Substitutions in a nanobody against Armadillo repeat-containing protein 1

The target was Armadillo repeat-containing protein 1: MNSSTSTMSEEPDALSVVNQLRDLAADPLNRRAIVQDQGCLPGLILFMDHPNPPVVHSALLALRYLAECRANREKMKGELGMMLSLQNVIQNLGEIYVKRLC

The starting nanobody, numbered sequentially along its chain, was: QVQLQESGGGLVQAGGSLRLSCAASGTIFDIHVVGWYRQAPGKERELVAGIRSDGRTEYADSVKSRFTISRDNAKNTVYLQMNSLKPEDTAVYYCAARERGSLGPLYWGQGTQVTVSS

Predicted starting complex, target first:
């Protein structure tokens, strides 16, 4: 529960936030709720553009976990910016997580 | 706050073309991604096309090769050129945008109706 003074100026850093999302997404029981949350997919998309590589890596793992739930895939593909940011990451990092074998 | 205003919708015969515009205005405007969604009666809203600040574009399979998204940064305007229109393209088209660094909800326009008659 966050108060109105919690505008996150403490800079808990993106890595801490994205790692928590990754860990939550690793549990299959959480995956639908995470994708249905208004901020989680937009946040992961933003994290894919983050300058710190570990943040990008954790965002990709979180997205991979979420996509293991088939019901999530159409919503994830239809999120504005998702495929655009994935294309950018693929060109920058090579292919292991987002390879054509999916 | 960012305001999005769509224009260019209307009635057109199948095979025809329309150009939708999405003009952005507001206090501070640093839009990272802009897209067009559409919603036909009885259907869920779907992403049609998107354009990122670096120029990358994406399209739904159903409109690929027929629609082109572009932007004019000097006018803060994004366009959707819709060619070879089909009755299946009939929908309300919404412009949506994500501000750089924002985790909040997308900004949405009010929508513009596109009707394609056979």
């Amino acid at each position: 529960m966050n108060s109105s003074t919690s505008t996150m100026s403490e800079e808990p850093d993106a890595l801490s936030v994205v790692n928590q999302l990754r860990d939550l997404a690793a549990d299959p029981l959480n995956r639908r709720a995470i994708v249905q949350d208004q901020g989680c997919l937009p946040g992961l998309i933003l994290f894919m553009d983050h300058p710190n590589p570990p943040v990008v890596h954790s965002a990709l793992l979180a997205l991979r976990y979420l996509a293991e739930c088939r019901a999530n895939r159409e919503k994830m593909k239809g999120e504005l910016g998702m495929m655009l940011s994935l294309q950018n990451v693929i060109q920058n990092l090579g292919e292991i997580y987002v390879k054509r074998l999916c | 706050q960012v305001q999005l205003q769509e224009s260019g919708g209307g009635l057109v015969q199948a095979g025809g073309s329309l150009r939708l515009s999405c003009a952005a205005s507001g206090t501070i405007f640093d839009i990272h991604v802009v897209g067009w969604y559409r919603q036909a009666p009885g259907k869920e809203r779907e992403l049609v096309a998107g354009i990122r600040s670096d120029g990358r574009t994406e399209y739904a399979d159903s409109v690929k090769s027929r629609f082109t998204i572009s932007r004019d940064n000097a006018k803060n305007t994004v366009y959707l050129q819709m060619n070879s229109l089909k009755p299946e393209d009939t929908a309300v088209y919404y412009c949506a945008a994500r501000e750089r660094g924002s985790l909040g909800p997308l900004y949405w326009g009010q929508g513009t109706q596109v009707t394609v008659s056979s």

All structures and binding effects were computational predictions, and none was measured experimentally.

For p.Val33Ala, p.Thr57Ala and p.Gly101Asn, predicted binding was much higher, and this candidate became the baseline. Binder Ala33 rested on target Leu80 as valine had, while positions 57 and 101 had little contact before or after. Binder Arg98 traded its salt bridge with target Glu79 for packing on Ile45 and Leu46, and binder His32 also reached Leu46. The smaller alanine may have let the nanobody settle closer, but no substitution was tested alone.

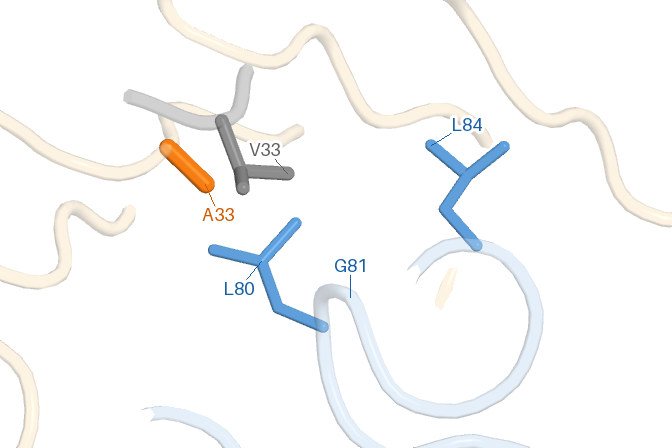
The p.Val33Ala site beside target Leu80, with the old side chain gray, the new one orange and target residues blue. These views use one predicted model apiece and draw its polar contacts as dashes; only those that persist from model to model count as bonds in the text.

Following p.Glu58Asn, p.Arg98Leu and p.Pro105Thr, the nanobody was predicted to bind about as strongly as before, so the baseline stayed. Binder positions 58 and 98 lost hydrogen bonds to the target backbone but kept much of their packing, and position 105 left target Gln38. New contacts, including a hydrogen bond from binder His32 to target Ser85, may have offset the losses.

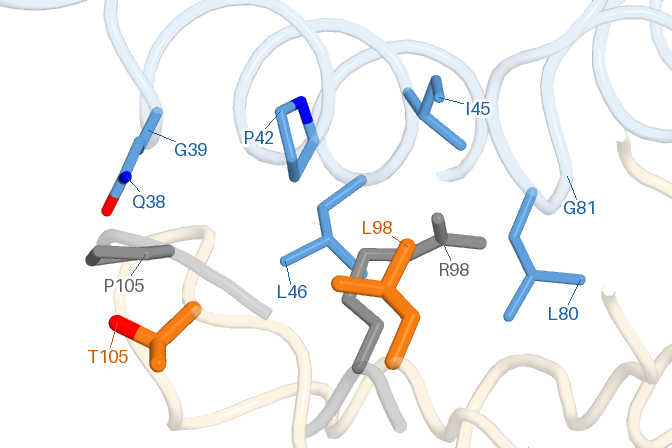
The p.Arg98Leu and p.Pro105Thr sites with target Gln38, Ile45 and Leu46.

A candidate with p.Arg100Gly, p.Ser102Thr and p.Leu106Ile was modelled as binding far more weakly than the baseline. Binder positions 100 and 102 only grazed the target in either form. Binder Leu106 had spanned target Pro42 and Leu80, whereas isoleucine, which branches nearer the backbone, kept only Pro42. That loss, or added loop flexibility from glycine, could explain the drop.

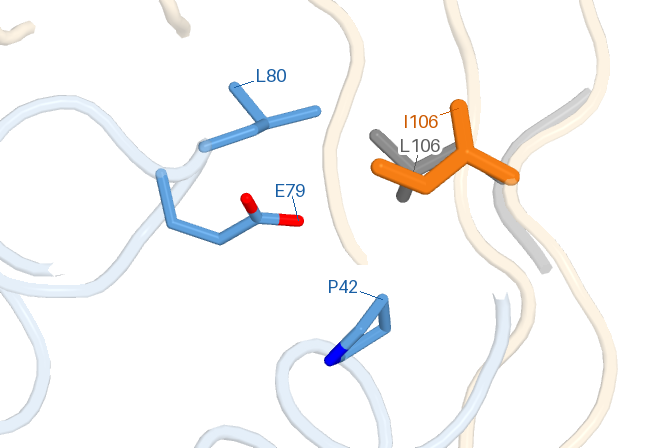
The p.Leu106Ile site with target Pro42 and Leu80.

The predicted effect of p.Arg56Trp and p.Ala57Phe on binding was strongly unfavorable. Binder Arg56 had lain against target Leu84 and hydrogen-bonded to Gln87 and Asn88, while binder Ala57 just brushed Leu84. Adjacent aromatic rings may have been too bulky here, but no reliable complex emerged to show their contacts.

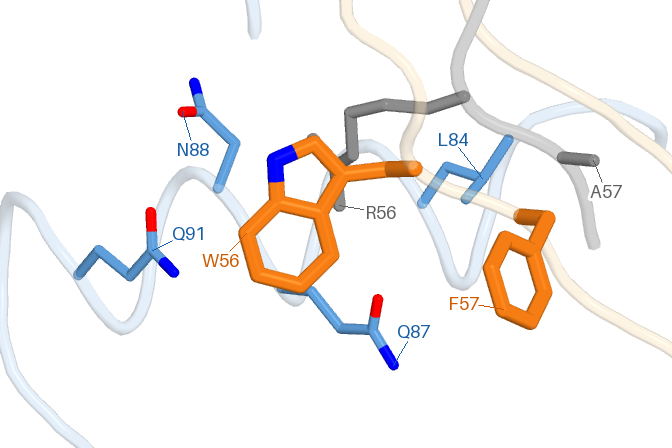
The p.Arg56Trp and p.Ala57Phe sites with target Leu84, Gln87 and Asn88.

For p.His32Phe, p.Arg56Ser and p.Asn101Arg, computed binding was much lower. Binder His32 had packed against target Leu46 and hydrogen-bonded to Asp49, and phenylalanine, whose ring has no polar atoms, did neither. Binder Ser56 lacked arginine's hydrogen bonds, and position 101 still found no stable partner. The loss of polar contacts was a plausible cause.

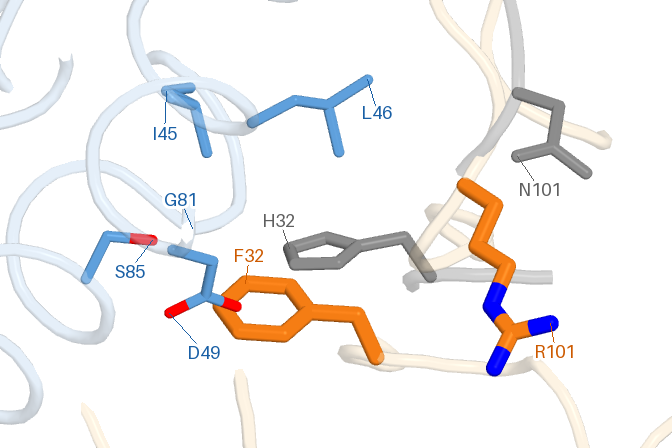
The p.His32Phe and p.Asn101Arg sites with target Leu46 and Asp49.

Following p.Val34Tyr, p.Arg52Phe and p.Leu106Met, the nanobody was expected to bind far more weakly, and it could not be placed with confidence. Binder Arg52 had formed a salt bridge with target Asp49 and a hydrogen bond with Ser85, neither possible for a phenylalanine side chain. The changes at binder positions 34 and 106, both near target Leu80, may also have disturbed the fit.

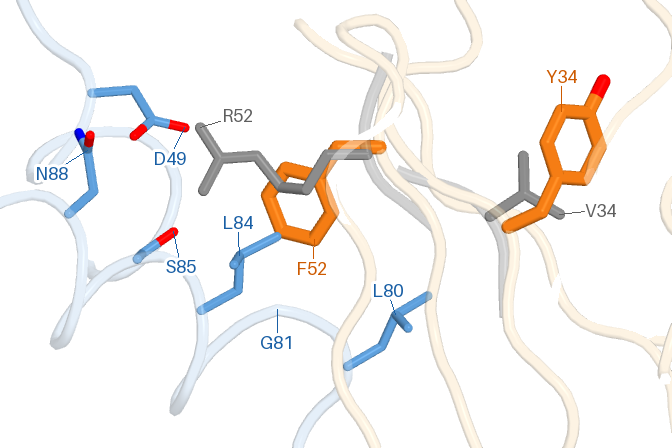
The p.Arg52Phe and p.Val34Tyr sites with target Asp49, Leu80 and Ser85.

With p.Glu58Met, p.Arg98Val and p.Gly104Leu, predicted binding was far weaker than the baseline's, and the binding geometry was uncertain. Methionine could not be expected to keep binder Glu58's hydrogen bond to the backbone of target Gly81. Valine was perhaps too short to cover target Pro42, Ile45 and Leu46, and binder Leu104 may have crowded target Gly39 and Pro42.

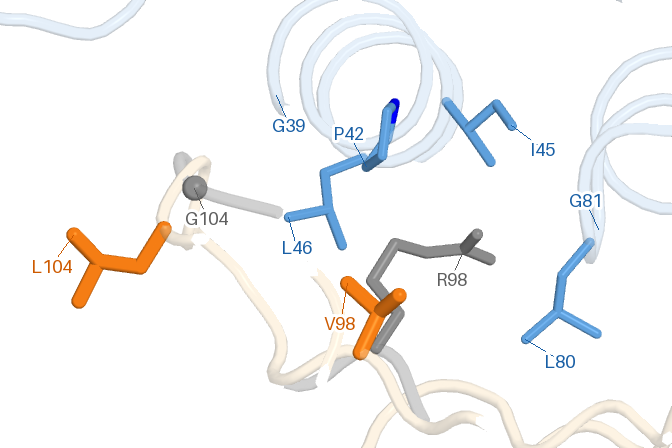
The p.Arg98Val and p.Gly104Leu sites, laid onto the earlier pose, with target Gly39, Pro42, Ile45 and Leu46.

The computed effect of p.Glu58Lys, p.Ser102Asn and p.Gly104Ile on binding was highly unfavorable, with no dependable complex to inspect. Lysine reversed the charge of a binder residue that had accepted a hydrogen bond from target Gly81, and isoleucine added bulk near target Pro42. Either seemed a likelier cause than the change at binder Ser102, which had only skimmed target Leu46.

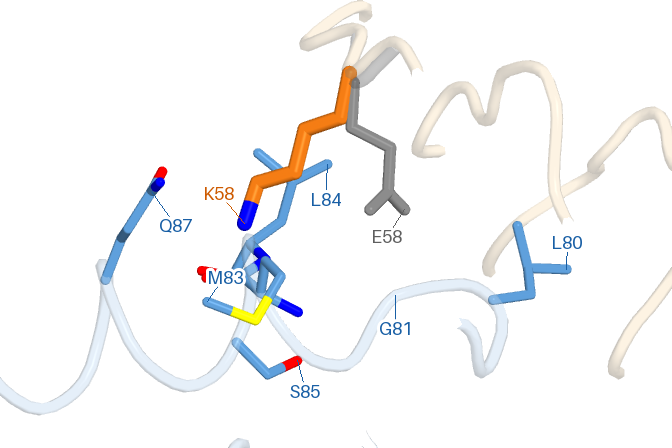
The p.Glu58Lys site, laid onto the earlier pose, with target Gly81 and Leu84.

For p.His32Phe, p.Arg56Ser and p.Leu103Gly, predicted binding was lower. Binder Phe32 leaned on target Ile45, but the hydrogen bonds from positions 32 and 56 were again missing. Binder Gly103 also gave up leucine's packing against target Phe47. The contacts did not explain why this candidate suffered less than the earlier one carrying Phe32 and Ser56.

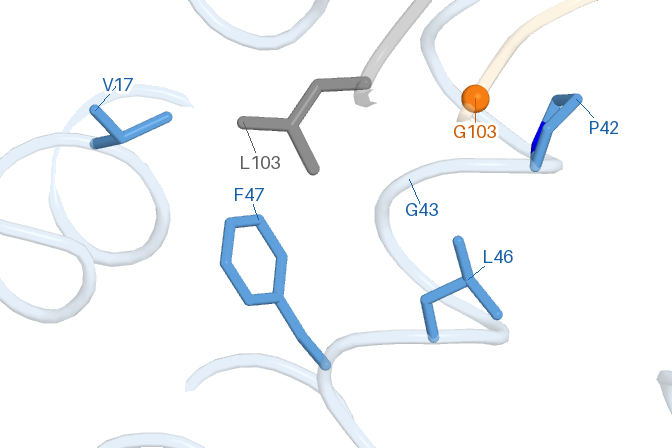
The p.Leu103Gly site with target Gly43, Leu46 and Phe47.

Following p.Arg56Leu and p.Arg98Leu, the nanobody was predicted to bind more strongly, and both substitutions entered the baseline. Binder Leu56 stayed on target Leu84, and binder Leu98 covered target Pro42, Ile45 and Leu46, although the arginines' hydrogen bonds were gone. Leucine may suit these nonpolar surfaces because it covers them without burying a charge. Still, p.Arg98Leu had appeared in a neutral candidate, and neither substitution could take sole credit.

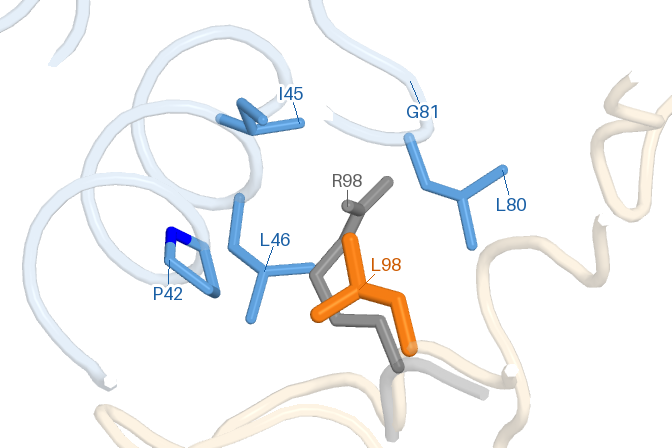
The p.Arg98Leu site with target Pro42, Ile45 and Leu46.

A candidate carrying p.His32Tyr, p.Arg52Leu and p.Ala57Met was modelled as binding far more weakly than the new baseline, and its placement was unreliable. Binder His32 and Arg52 had both engaged target Asp49, so replacing them together probably broke up that polar cluster. Binder Ala57 had made only glancing contact.

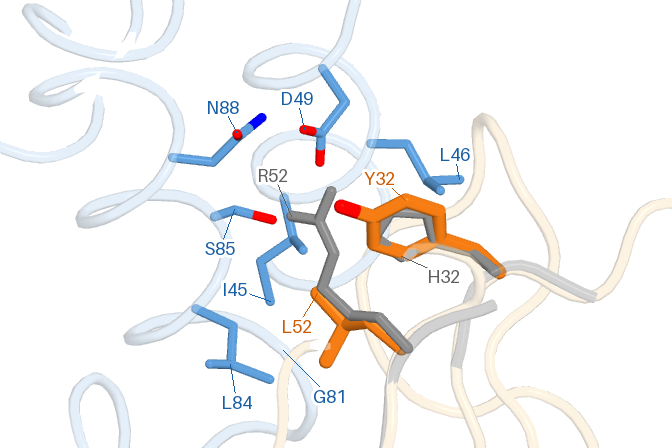
The p.His32Tyr and p.Arg52Leu sites, laid onto the earlier pose, with target Asp49 and Ser85.

The expected effect of p.Gly35Arg, p.Asn101Phe and p.Gly104Glu on binding was strongly unfavorable. Binder Gly35 had sat near target Leu80, binder Asn101 near target Leu46, and binder Gly104 near target Gly39 and Pro42. Large charged side chains may not have fitted in place of the glycines, though no trustworthy structure was available to confirm this.

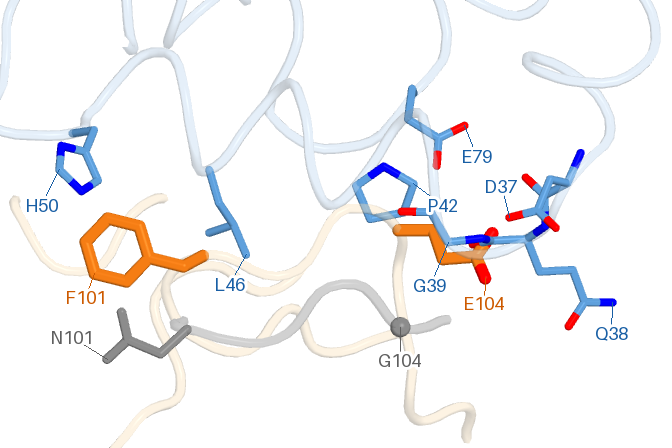
The p.Asn101Phe and p.Gly104Glu sites, laid onto the earlier pose, with target Gly39, Pro42 and Leu46.

For p.His32Asn, p.Arg52Gly and p.Glu58Asp, computed binding was much lower, and no convincing complex formed. Glycine removed the binder's salt bridge to target Asp49. Aspartate kept the charge at binder position 58 but, being one carbon shorter, may have failed to reach target Gly81.

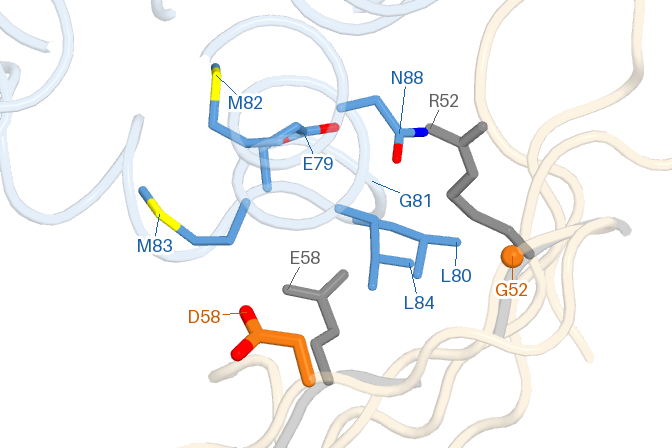
The p.Glu58Asp and p.Arg52Gly sites with target Gly81, Leu84 and Asn88.

Following p.Val34Met, p.Leu56Asn and p.Leu103Gly, the nanobody was predicted to bind more strongly, and this candidate became the baseline. Binder Met34 and Asn56 only brushed target Leu80 and Leu84, respectively, and binder Gly103 lost leucine's already marginal contact. The gains lay elsewhere: binder Arg100 formed a salt bridge with target Asp49, and binder His32 and Tyr37 hydrogen-bonded to target Ser85 and the Gly78 backbone, respectively. The benefit was probably indirect, perhaps through repositioned loops.

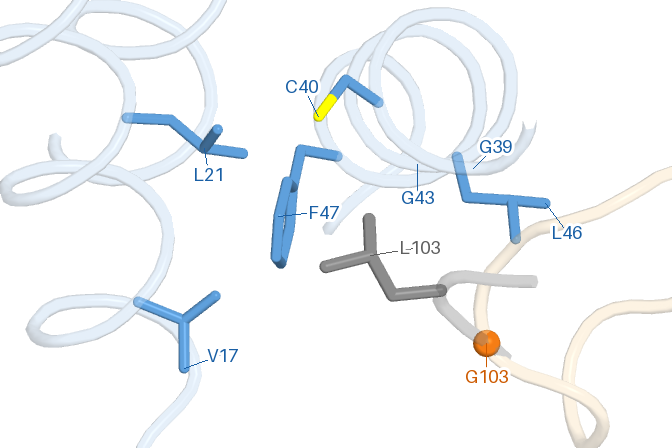
The p.Leu103Gly site with target Gly39, Gly43 and Phe47.

With p.His32Phe, p.Arg52Leu and p.Ser102Phe, modelled binding was far weaker than the baseline's, and the nanobody had no clear placement. Binder Ser102 had lacked a steady partner, but His32 and Arg52 had both contacted target Asp49 and Ser85. Nonpolar replacements presumably left that polar patch unsatisfied.

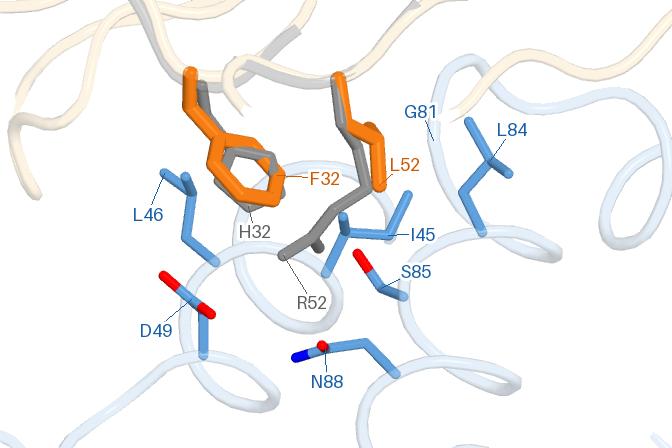
The p.His32Phe and p.Arg52Leu sites, laid onto the earlier pose, with target Asp49 and Ser85.

The predicted effect of p.Asp54Ser, p.Ser102Phe and p.Leu106Thr on binding was highly unfavorable. Binder Phe102 gained packing against target Val17, Gly43 and Phe47, while position 54 lost a faint contact with target Asn88. However, binder Thr106 lost leucine's hold on target Pro42 and Leu80, and binder His32 and Arg52 no longer hydrogen-bonded to target Ser85. The new aromatic contact apparently could not compensate.

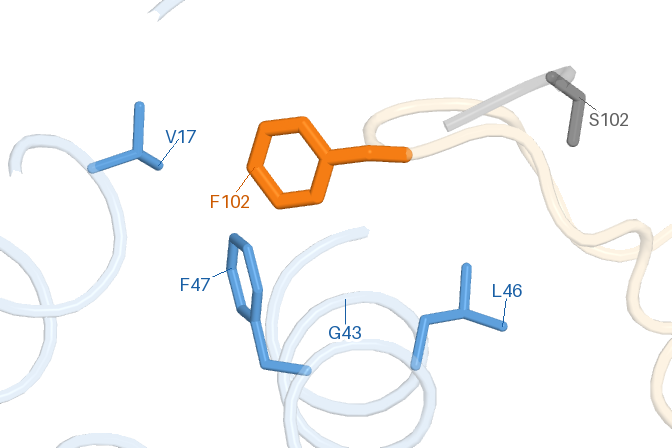
The p.Ser102Phe site, with the old binder laid onto the new pose, beside target Val17, Gly43 and Phe47.

The best design overall, predicted to bind far better than the start, carried p.Val33Ala, p.Val34Met, p.Arg56Asn, p.Thr57Ala, p.Arg98Leu, p.Gly101Asn and p.Leu103Gly: QVQLQESGGGLVQAGGSLRLSCAASGTIFDIHAMGWYRQAPGKERELVAGIRSDGNAEYADSVKSRFTISRDNAKNTVYLQMNSLKPEDTAVYYCAALERNSGGPLYWGQGTQVTVSS

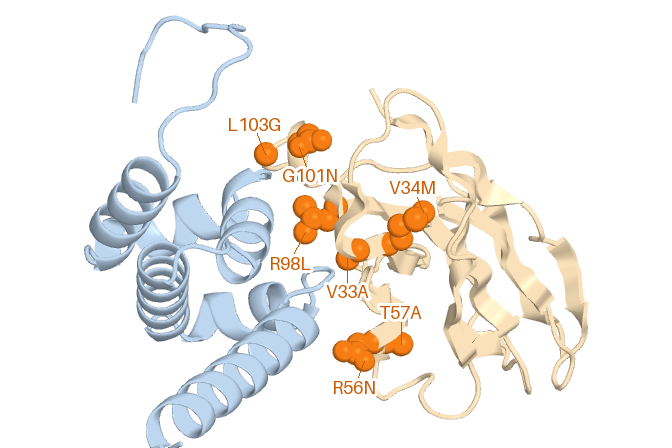
The whole final complex, with the target pale blue, the binder pale orange and side chains that differ from the start as orange spheres.

The predictions favored a binder that covered the target's nonpolar surface, with Ala33, Tyr37 and Leu47 around target Leu80, Leu106 across target Pro42 and Leu80, and Leu98 over target Pro42, Ile45 and Leu46. They also favored polar partners alongside: binder His32, Arg52 and Arg100 at the target's Asp49 and Ser85 patch, and binder Tyr37 and Glu58 hydrogen-bonding to the target backbone. Binder position 56 tolerated leucine or asparagine, and position 103 did not need a large side chain.

Candidates fared worse whenever they replaced binder His32, Arg52 or Leu106, enlarged Gly35 or Gly104, or put aromatic rings at both 56 and 57. Because substitutions always came in groups, these are patterns to avoid rather than verdicts on single residues.